User: How can a small helical protein grip a surface where greasy side chains lie among charged ones and exposed backbone? My target is a DUF4864 domain-containing protein from Paracoccaceae.

Target sequence: MKHLSAALVGLTLWAAPLAAQEATIEDVITGQLQAFRDRDVDAAWQYASPTIKRIFRTPETFGGMVRNGYPMVWDNADARFLDQQATGGRTRQEVQIKGPDGLFYILDYQMIMTPDGWQIDAVQVIPAPDMMS

Starting binder, 90 residues: SSSSEEREERLRLLIAVFLRGMRPGEFSEESLRAAFAAVLGIDDPEDPRSEEERLEEFLRLAEEEFRRAGYSEEEIEDFKRRLRRVVLGQ

Modelled complex:
Amino acid sequence: MKHLSAALVGLTLWAAPLAAQEATIEDVITGQLQAFRDRDVDAAWQYASPTIKRIFRTPETFGGMVRNGYPMVWDNADARFLDQQATGGRTRQEVQIKGPDGLFYILDYQMIMTPDGWQIDAVQVIPAPDMMS
Amino acid sequence: SSSSEEREERLRLLIAVFLRGMRPGEFSEESLRAAFAAVLGIDDPEDPRSEEERLEEFLRLAEEEFRRAGYSEEEIEDFKRRLRRVVLGQ
Repeated sequence: MKHLSAALVGLTLWAAPLAAQEATIEDVITGQLQAFRDRDVDAAWQYASPTIKRIFRTPETFGGMVRNGYPMVWDNADARFLDQQATGGRTRQEVQIKGPDGLFYILDYQMIMTPDGWQIDAVQVIPAPDMMS
Repeated sequence: SSSSEEREERLRLLIAVFLRGMRPGEFSEESLRAAFAAVLGIDDPEDPRSEEERLEEFLRLAEEEFRRAGYSEEEIEDFKRRLRRVVLGQ
């Protein structure tokens, strides 16, 4: 049974489908939120778009901006993915996040597809009209 | 200086990020605070200018970009008023 012993082991290990799997928009956002919880600004930086990287230049400057301007992202909890809308190569992903103040925020993530996969190009904080009352 | 020109380029890119997905009148106060945190985050630590001077530079550039994008003077003035209020308490 020479072809069973060599072919099955080699093909199974080599063809592992996880190596070809692309990260989804939800995977990217979850990964960056986890990186901020871990205080790993280098990891969080990897999810930022080329435009964001040109603006901030370094993971440390980017991380400082998030800490100061997006406290609900820096100290995020209980993320829940809401509406998603794709238009012309860009995709908006709404995410509900619990901030360190215990309040819920709706964030509008602008996602772009790059040669390196989905990346975060912009984040806006919007009020949750009926979720706060 | 090349540092000043580079700062303006980064501020224009920041403004372009704001235009993606929202009109100037639709920014929440939280997003306005985040915008100014971003402005301060890209500043040169050796820049002697006050926060008000840095804010006014950003507002001038934002006004130019919003006007070029075709937004009304009323929308632009509302954006400027709201951001000044968030930063300066005016």

Advisor: It has to cover the nonpolar groups while giving the polar ones partners. Here, binder helix 1 lies against target Ile52 and Ile55, the following loop meets the strand bearing target Gln124, and helix 2 runs past target Phe56 and Tyr70. All the structures and binding outcomes I describe are computed, not measured.

User: Taking this as the working design, would Glu6Asp with Gly41Glu make a stronger or weaker binder?

Advisor: Stronger, by prediction, so this variant becomes the working design. Asp6 preserves the salt bridge to target Arg57. Gly41 only grazes target Thr61, whereas Glu41 lies against target Gly64 and Met65 and hydrogen-bonds to Asn68. That added reach plausibly explains the gain, though neither mutation is tested alone.

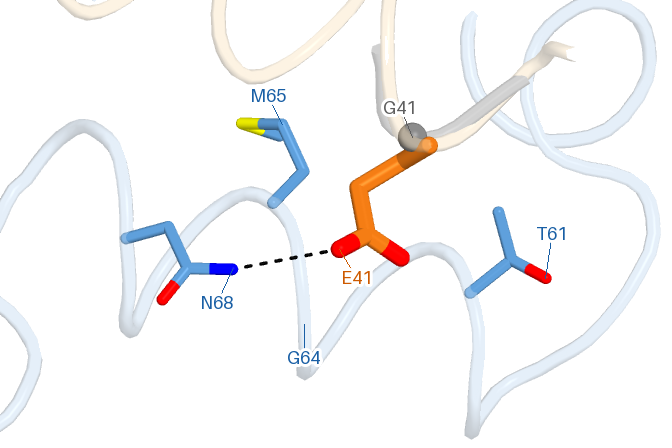
Gly41Glu beside target Thr61, Gly64, Met65 and Asn68, with the old side chain gray, the new one orange and the target blue. The close-ups each come from a single predicted structure, whose polar contacts are dashed; some don't hold up in repeat predictions, and the text doesn't count them.

User: Do Val17Met and Met22Gln make it bind better?

Advisor: No, predicted binding stays about the same, and neither is kept. Position 17 in helix 1 still touches target Ala122, and loop position 22 still touches target Gln124.

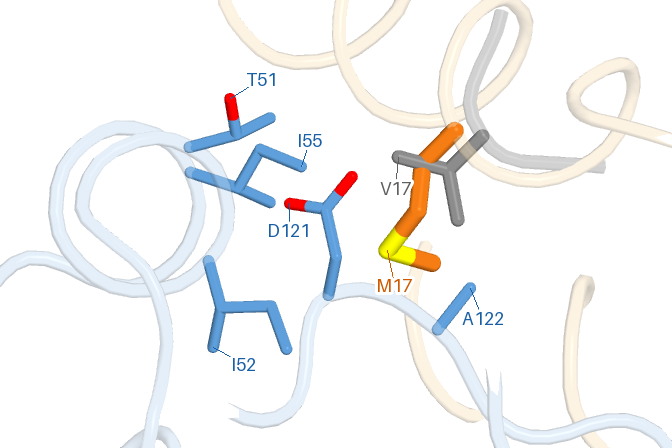
Val17Met with target Ile52, Ile55 and Ala122.

User: How would you describe the impact of Met22Arg and Phe27Ile?

Advisor: Positive, the predictions say, and both are carried forward. Like methionine, Arg22 rests on target Gln124, but it adds a salt bridge to target Asp108, which may outweigh having the positive target Arg92 nearby. Loop position 27 only brushes target Gln124 before and after.

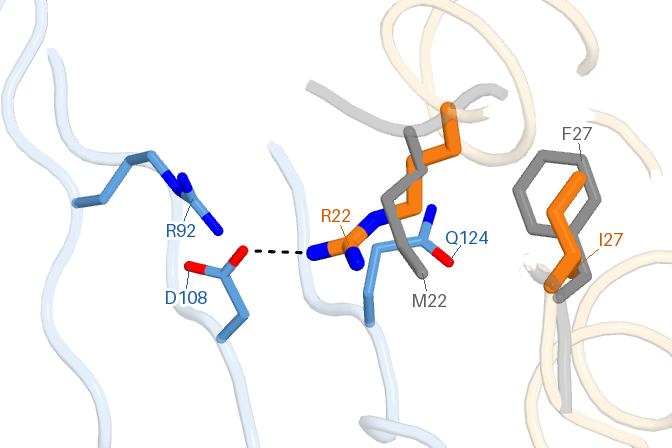
Met22Arg and Phe27Ile near target Arg92, Asp108 and Gln124.

User: Say whether Glu30Trp with Ala34Gln hurts or helps.

Advisor: It is predicted to hurt badly, so the working design stands. In helix 2, Trp30 extends beyond target Val125 to Met72 and Tyr105. Gln34 retains alanine's contacts with target Gly69 and Tyr70 and hydrogen-bonds to the Gly69 backbone. These gains don't explain the loss, though the extra bulk may seat the helix poorly.

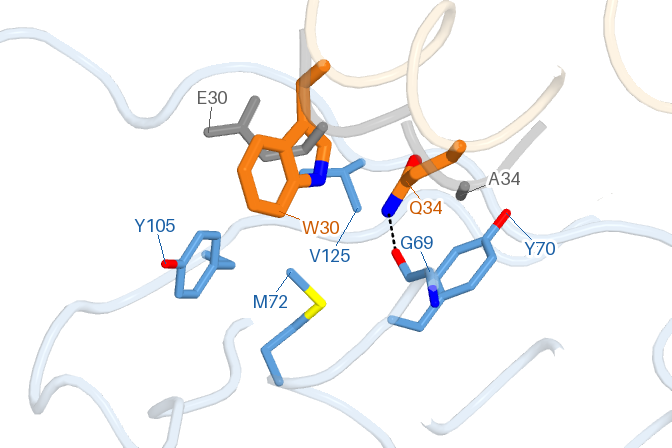
Glu30Trp and Ala34Gln with target Gly69, Tyr70, Met72, Tyr105 and Val125.

User: Would you expect Ser3Pro and Asp78Arg to destabilise the complex?

Advisor: No, its computed stability is about the same, and neither is adopted. Position 3 in helix 1 and position 78 in helix 4 have no lasting contact with the target in either form.

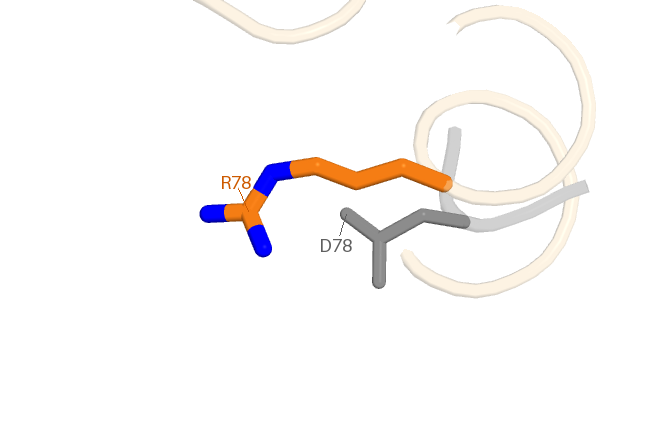
Asp78Arg, with no target residue close enough to draw.

User: Is the interaction likely to be reinforced by Arg10Met and Glu41Pro?

Advisor: No, it is predicted to be severely undermined, and both are dropped. The variant has no reliable bound structure, so I can only infer why. Methionine cannot reproduce the side-chain hydrogen bonding of Arg10, which engages the target Ile55 backbone. Proline cannot supply Glu41's bond to target Asn68 and may distort helix 2.

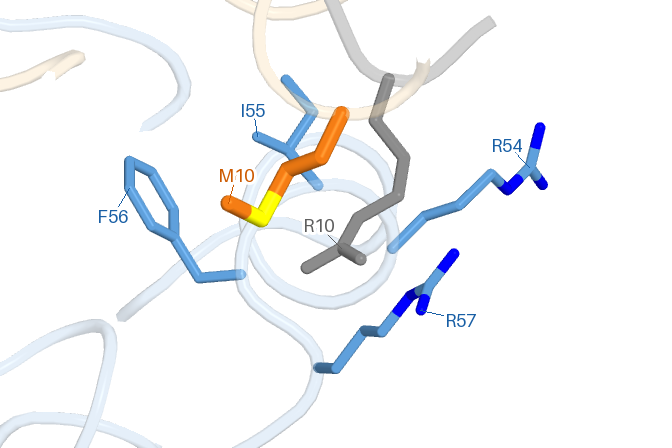
Arg10Met with target Arg54, Ile55, Phe56 and Arg57.

User: With Leu19Val and Ile42Met, would you call the binder stronger or weaker?

Advisor: Neither; the prediction is comparable, and the working design is unchanged. Position 19 in helix 1 stays at the fringe of target Gln124. In helix 2, Met42 gives up isoleucine's contact with target Ile55 but still covers Phe56, suggesting that another sizeable nonpolar residue can serve.

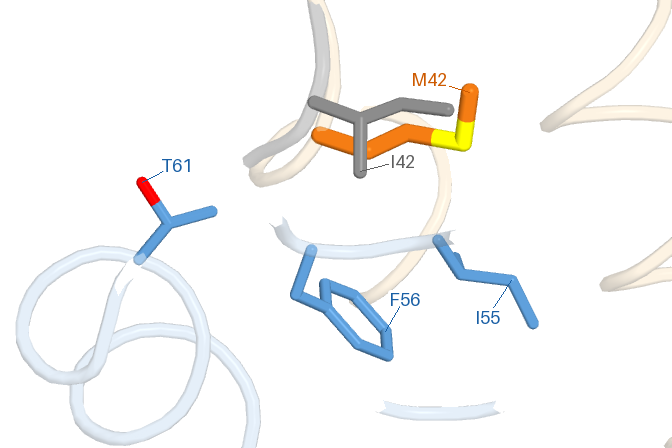
Ile42Met with target Ile55, Phe56 and Thr61.

User: Do Ile15Val, Arg22Tyr and the binder's Arg54Lys improve binding?

Advisor: Yes, predicted binding goes up, and all three join the working design. Binder positions 15 and 54 make no steady target contact, which points to Tyr22 without isolating it. It trades arginine's salt bridge for hydrogen bonds to target Arg92 and Asp108, and lies against Asp108 and Gln124. A neutral hydroxyl can both donate and accept, suiting these oppositely charged neighbours. Binder Arg20 also gains a salt bridge to target Asp121.

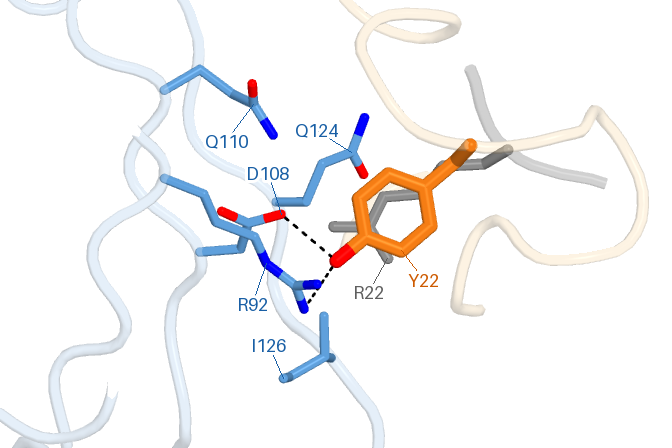
Arg22Tyr with target Arg92, Asp108 and Gln124.

User: What is the impact of Leu13Lys with Glu30Ala?

Advisor: Negative, as modelled, so neither stays. Leu13 in helix 1 rests on target Arg54 and Ile55. Lysine keeps the Ile55 contact but brings positive charge beside that arginine, which loses its salt bridges to binder Asp6 and Glu9. Repulsion is a plausible cause. Ala30 still touches target Val125.

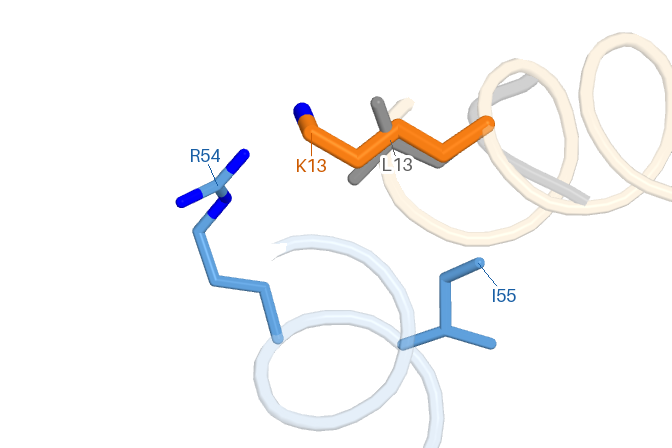
Leu13Lys beside target Arg54 and Ile55.

User: Does Ala34Ile with Ala37Arg hurt or help?

Advisor: It hurts greatly in the prediction and is set aside. Ile34 still meets target Gly69 and Tyr70, and Arg37 adds a backbone hydrogen bond to target Asn68, which alanine merely touches. Elsewhere, binder Val17 loses target Ile52 and binder Glu41 loses target Thr61. Larger residues on this close-fitting face of helix 2 may shift the binder.

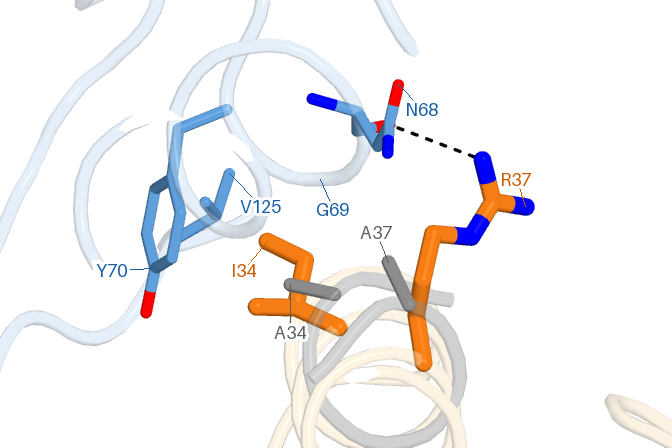
Ala34Ile and Ala37Arg with target Asn68, Gly69, Tyr70 and Val125.

User: Would Asp6Ala and Glu9Pro destabilise the complex?

Advisor: Yes, it is computed to be less stable, so both acids remain. Asp6 forms salt bridges with target Arg54 and Arg57, and Glu9 with target Arg54. The replacements erase these, probably weakening the hold on this positive patch, and proline may also disturb helix 1.

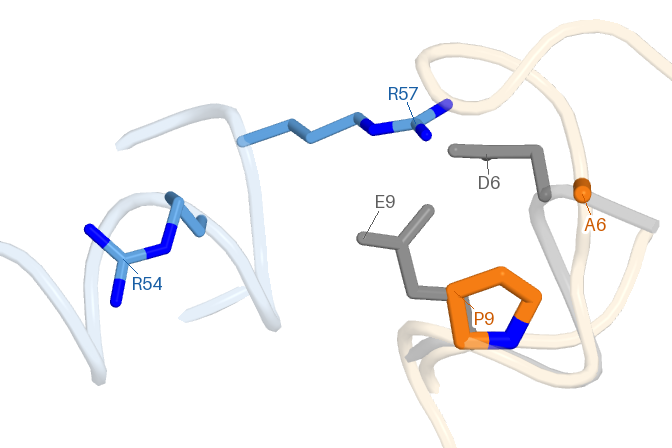
Asp6Ala and Glu9Pro near target Arg54 and Arg57.

User: Are Ala34Asn and Ile42Thr likely to reinforce the interaction?

Advisor: No, the model has it sharply undermined, and neither is kept. Asn34 touches target Gly69 but loses Tyr70, and binder Ala37 comes away from target Asn68. Thr42 still meets target Phe56, with less nonpolar surface to offer. Both put polar groups against aromatic rings, which may loosen helix 2.

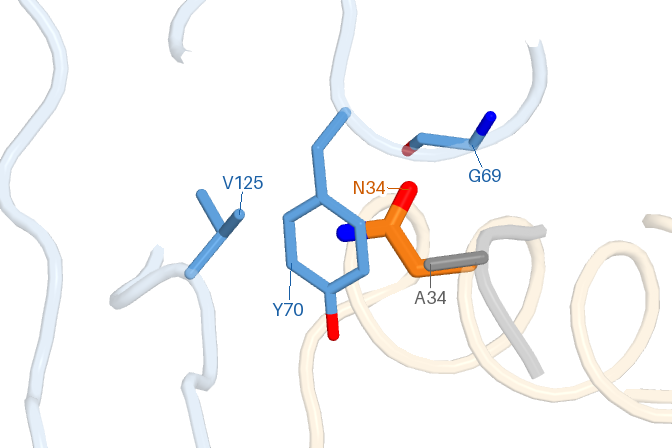
Ala34Asn with target Gly69, Tyr70 and Val125.

User: Would Arg10Asp with Phe18Tyr give a stronger or weaker binder?

Advisor: Much weaker, by prediction, and the variant is discarded. Asp10 gains a salt bridge to target Arg57 but loses arginine's packing there and its hydrogen bond to the target Ile55 backbone. Those may matter more than matching charge. Tyr18 in helix 1 keeps the backbone hydrogen bond with target Gln124 and adds contact with Tyr70.

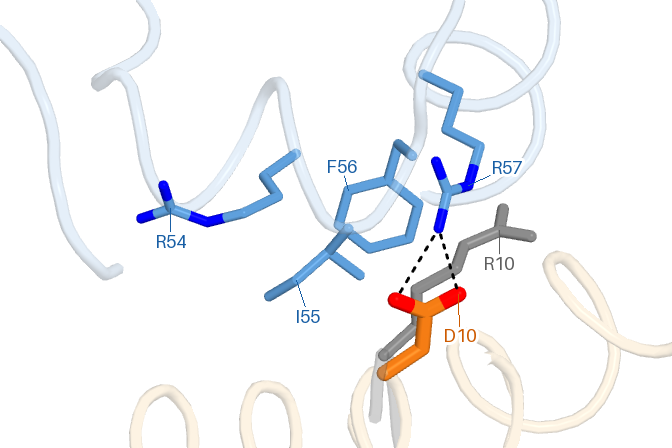
Arg10Asp with target Arg54, Ile55, Phe56 and Arg57.

User: Do Glu41Phe and Phe58Leu make it bind better?

Advisor: No, it is predicted to bind worse, so the working design holds. Phe41 covers target Gly64, Met65 and Asn68 but lacks glutamate's Asn68 hydrogen bond and Thr61 contact, so this spot may prefer a polar tip. Position 58 in helix 3 has no steady target contact, though it could affect the binder's fold.

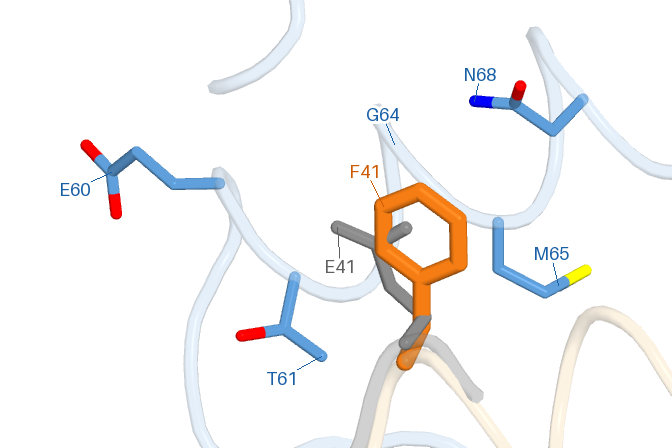
Glu41Phe with target Thr61, Gly64, Met65 and Asn68.

User: How would you rate the impact of Tyr22Trp and Ala34Arg?

Advisor: Negative, according to the prediction, and neither is retained. Trp22 spreads onto target Gln110, Ala122 and Val123 and still hydrogen-bonds to Asp108, but loses the bond to Arg92. Arg34 adds target Val125 and a bond to the Gly69 backbone. The lost Arg92 link or crowding at position 34 could be responsible.

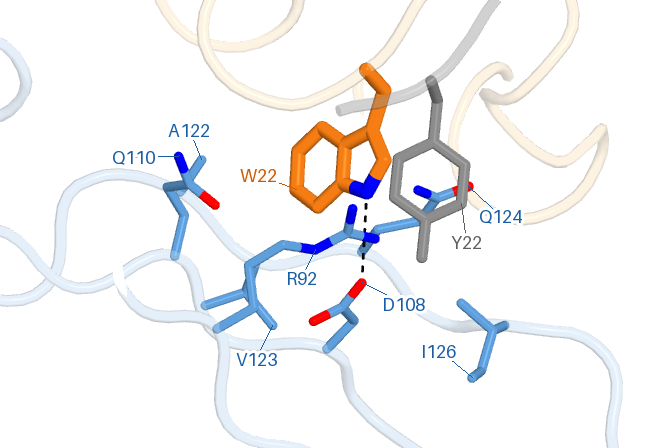
Tyr22Trp with target Arg92, Asp108, Gln110, Ala122 and Gln124.

User: Say whether Arg10Asp with Ile42Val helps or hurts.

Advisor: It hurts heavily in the model, so both are left out. Val42 keeps target Phe56 and picks up Ile55. Asp10 pairs with target Arg54 and Arg57, but the bond to the Ile55 backbone disappears again, and binder Asp6 and Glu9 lose their bridges to target Arg54. The recurrence suggests that Arg10 matters, although it never changes alone.

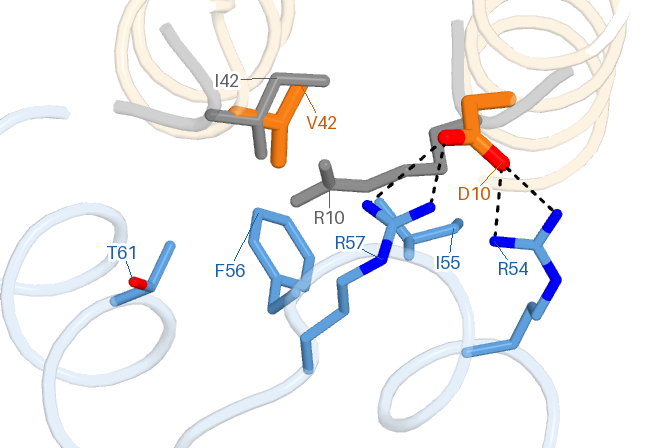
Arg10Asp and Ile42Val with target Arg54, Ile55, Phe56 and Arg57.

User: Would you expect Leu14Gln, Arg20Val and Glu30Met to destabilise the complex?

Advisor: Yes, the predicted destabilisation is large, and none is adopted. Gln14 in helix 1 scarcely reaches target Ile55, which leucine covers. In the loop, Val20 loses arginine's salt bridge to target Asp121 and its contact with Arg90. Met30 adds target Tyr105 to its Val125 contact, apparently too little compensation.

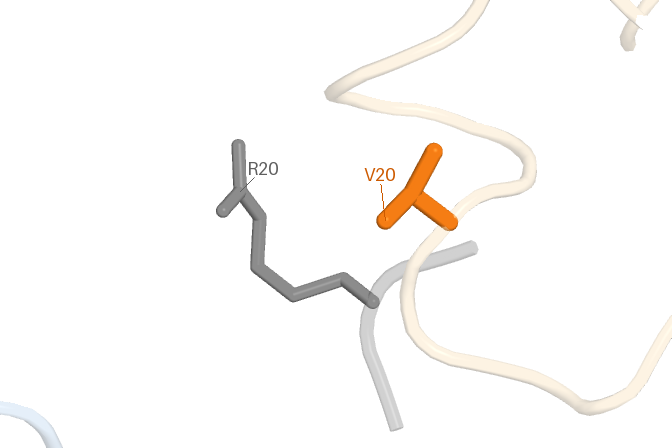
Arg20Val, with the old binder laid onto the new pose and no target residue close enough to draw.

User: Is the interaction likely to be reinforced by Leu14Gly and Val17Thr?

Advisor: No, it is expected to weaken, so the working design stays. Gly14 all but loses target Ile55, and Thr17 touches that residue instead of target Ile52 and Ala122. Binder Ser28 also loses its hydrogen bond to the target Val125 backbone. Thinning the nonpolar face of helix 1 seems to alter how the binder sits.

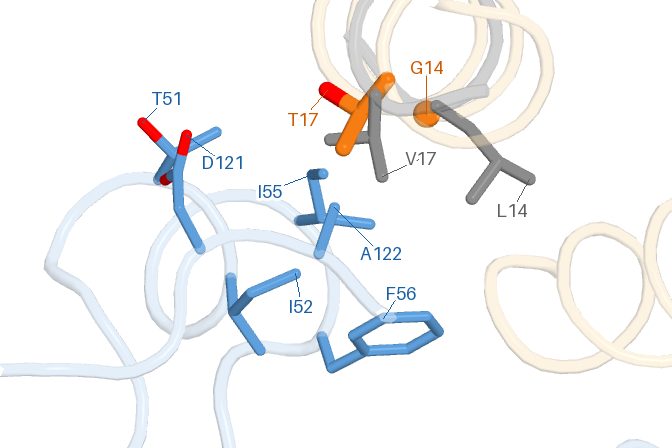
Leu14Gly and Val17Thr with target Ile52, Ile55 and Ala122.

User: With Leu13Tyr, Leu14Phe and Tyr22Phe, is the binder stronger or weaker?

Advisor: Far weaker, as computed, and none is kept. Without the hydroxyl, Phe22 loses its hydrogen bonds to target Arg92 and Asp108 and touches only Gln124. Tyr13 and Phe14 still meet target Ile55, with Tyr13 adding Thr51, but binder Val17 loses target Ile52. The missing hydroxyl and bulkier helix may both contribute.

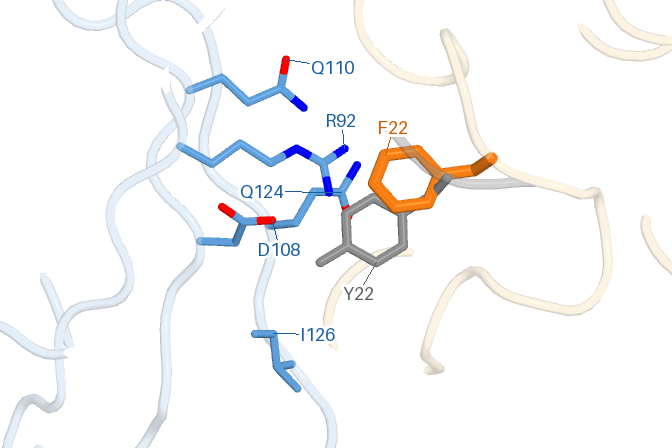
Tyr22Phe with target Arg92, Asp108 and Gln124.

User: Which design comes out best overall?

Advisor: The one carrying Glu6Asp, Ile15Val, Met22Tyr, Phe27Ile, Gly41Glu and Arg54Lys. It is predicted to bind far better than the start, with a confidently modelled interface.

Final sequence: SSSSEDREERLRLLVAVFLRGYRPGEISEESLRAAFAAVLEIDDPEDPRSEEEKLEEFLRLAEEEFRRAGYSEEEIEDFKRRLRRVVLGQ

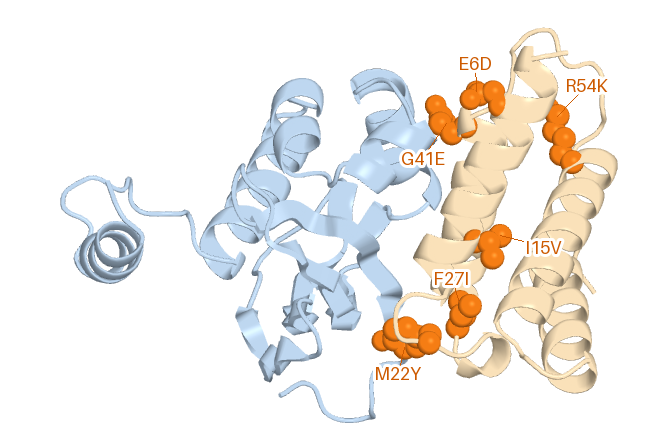
The final complex, with the target pale blue, the binder pale orange and side chains that differ from the start as orange spheres.

User: So what does this target want from a binder?

Advisor: Because the mutations come in groups, each preference is an inference. On helix 1, the predictions favor aliphatic residues at 13, 14 and 17 over target Ile52, Ile55 and Ala122, acids at 6 and 9 facing the target's Arg54–Arg57 patch, and Arg10 reaching the target Ile55 backbone.

In the loop, they favor Arg20 for target Asp121 and Tyr22 between target Arg92 and Asp108. Binder Phe18, Ser28 and Ser31 complete the hydrogen bonding along target Gln124 and Val125. On helix 2, they favor small residues at 34 and 37, Glu41 for target Asn68, and isoleucine or methionine at 42 against target Phe56.

They argue against enlarging Ala34, replacing Arg10 just to match charge, putting lysine at 13, removing the hydroxyl of Tyr22, and placing proline within the contacting stretches of helix. Extra contact alone is a poor guide, since several variants touch more of the target at the mutated positions yet are predicted to bind worse.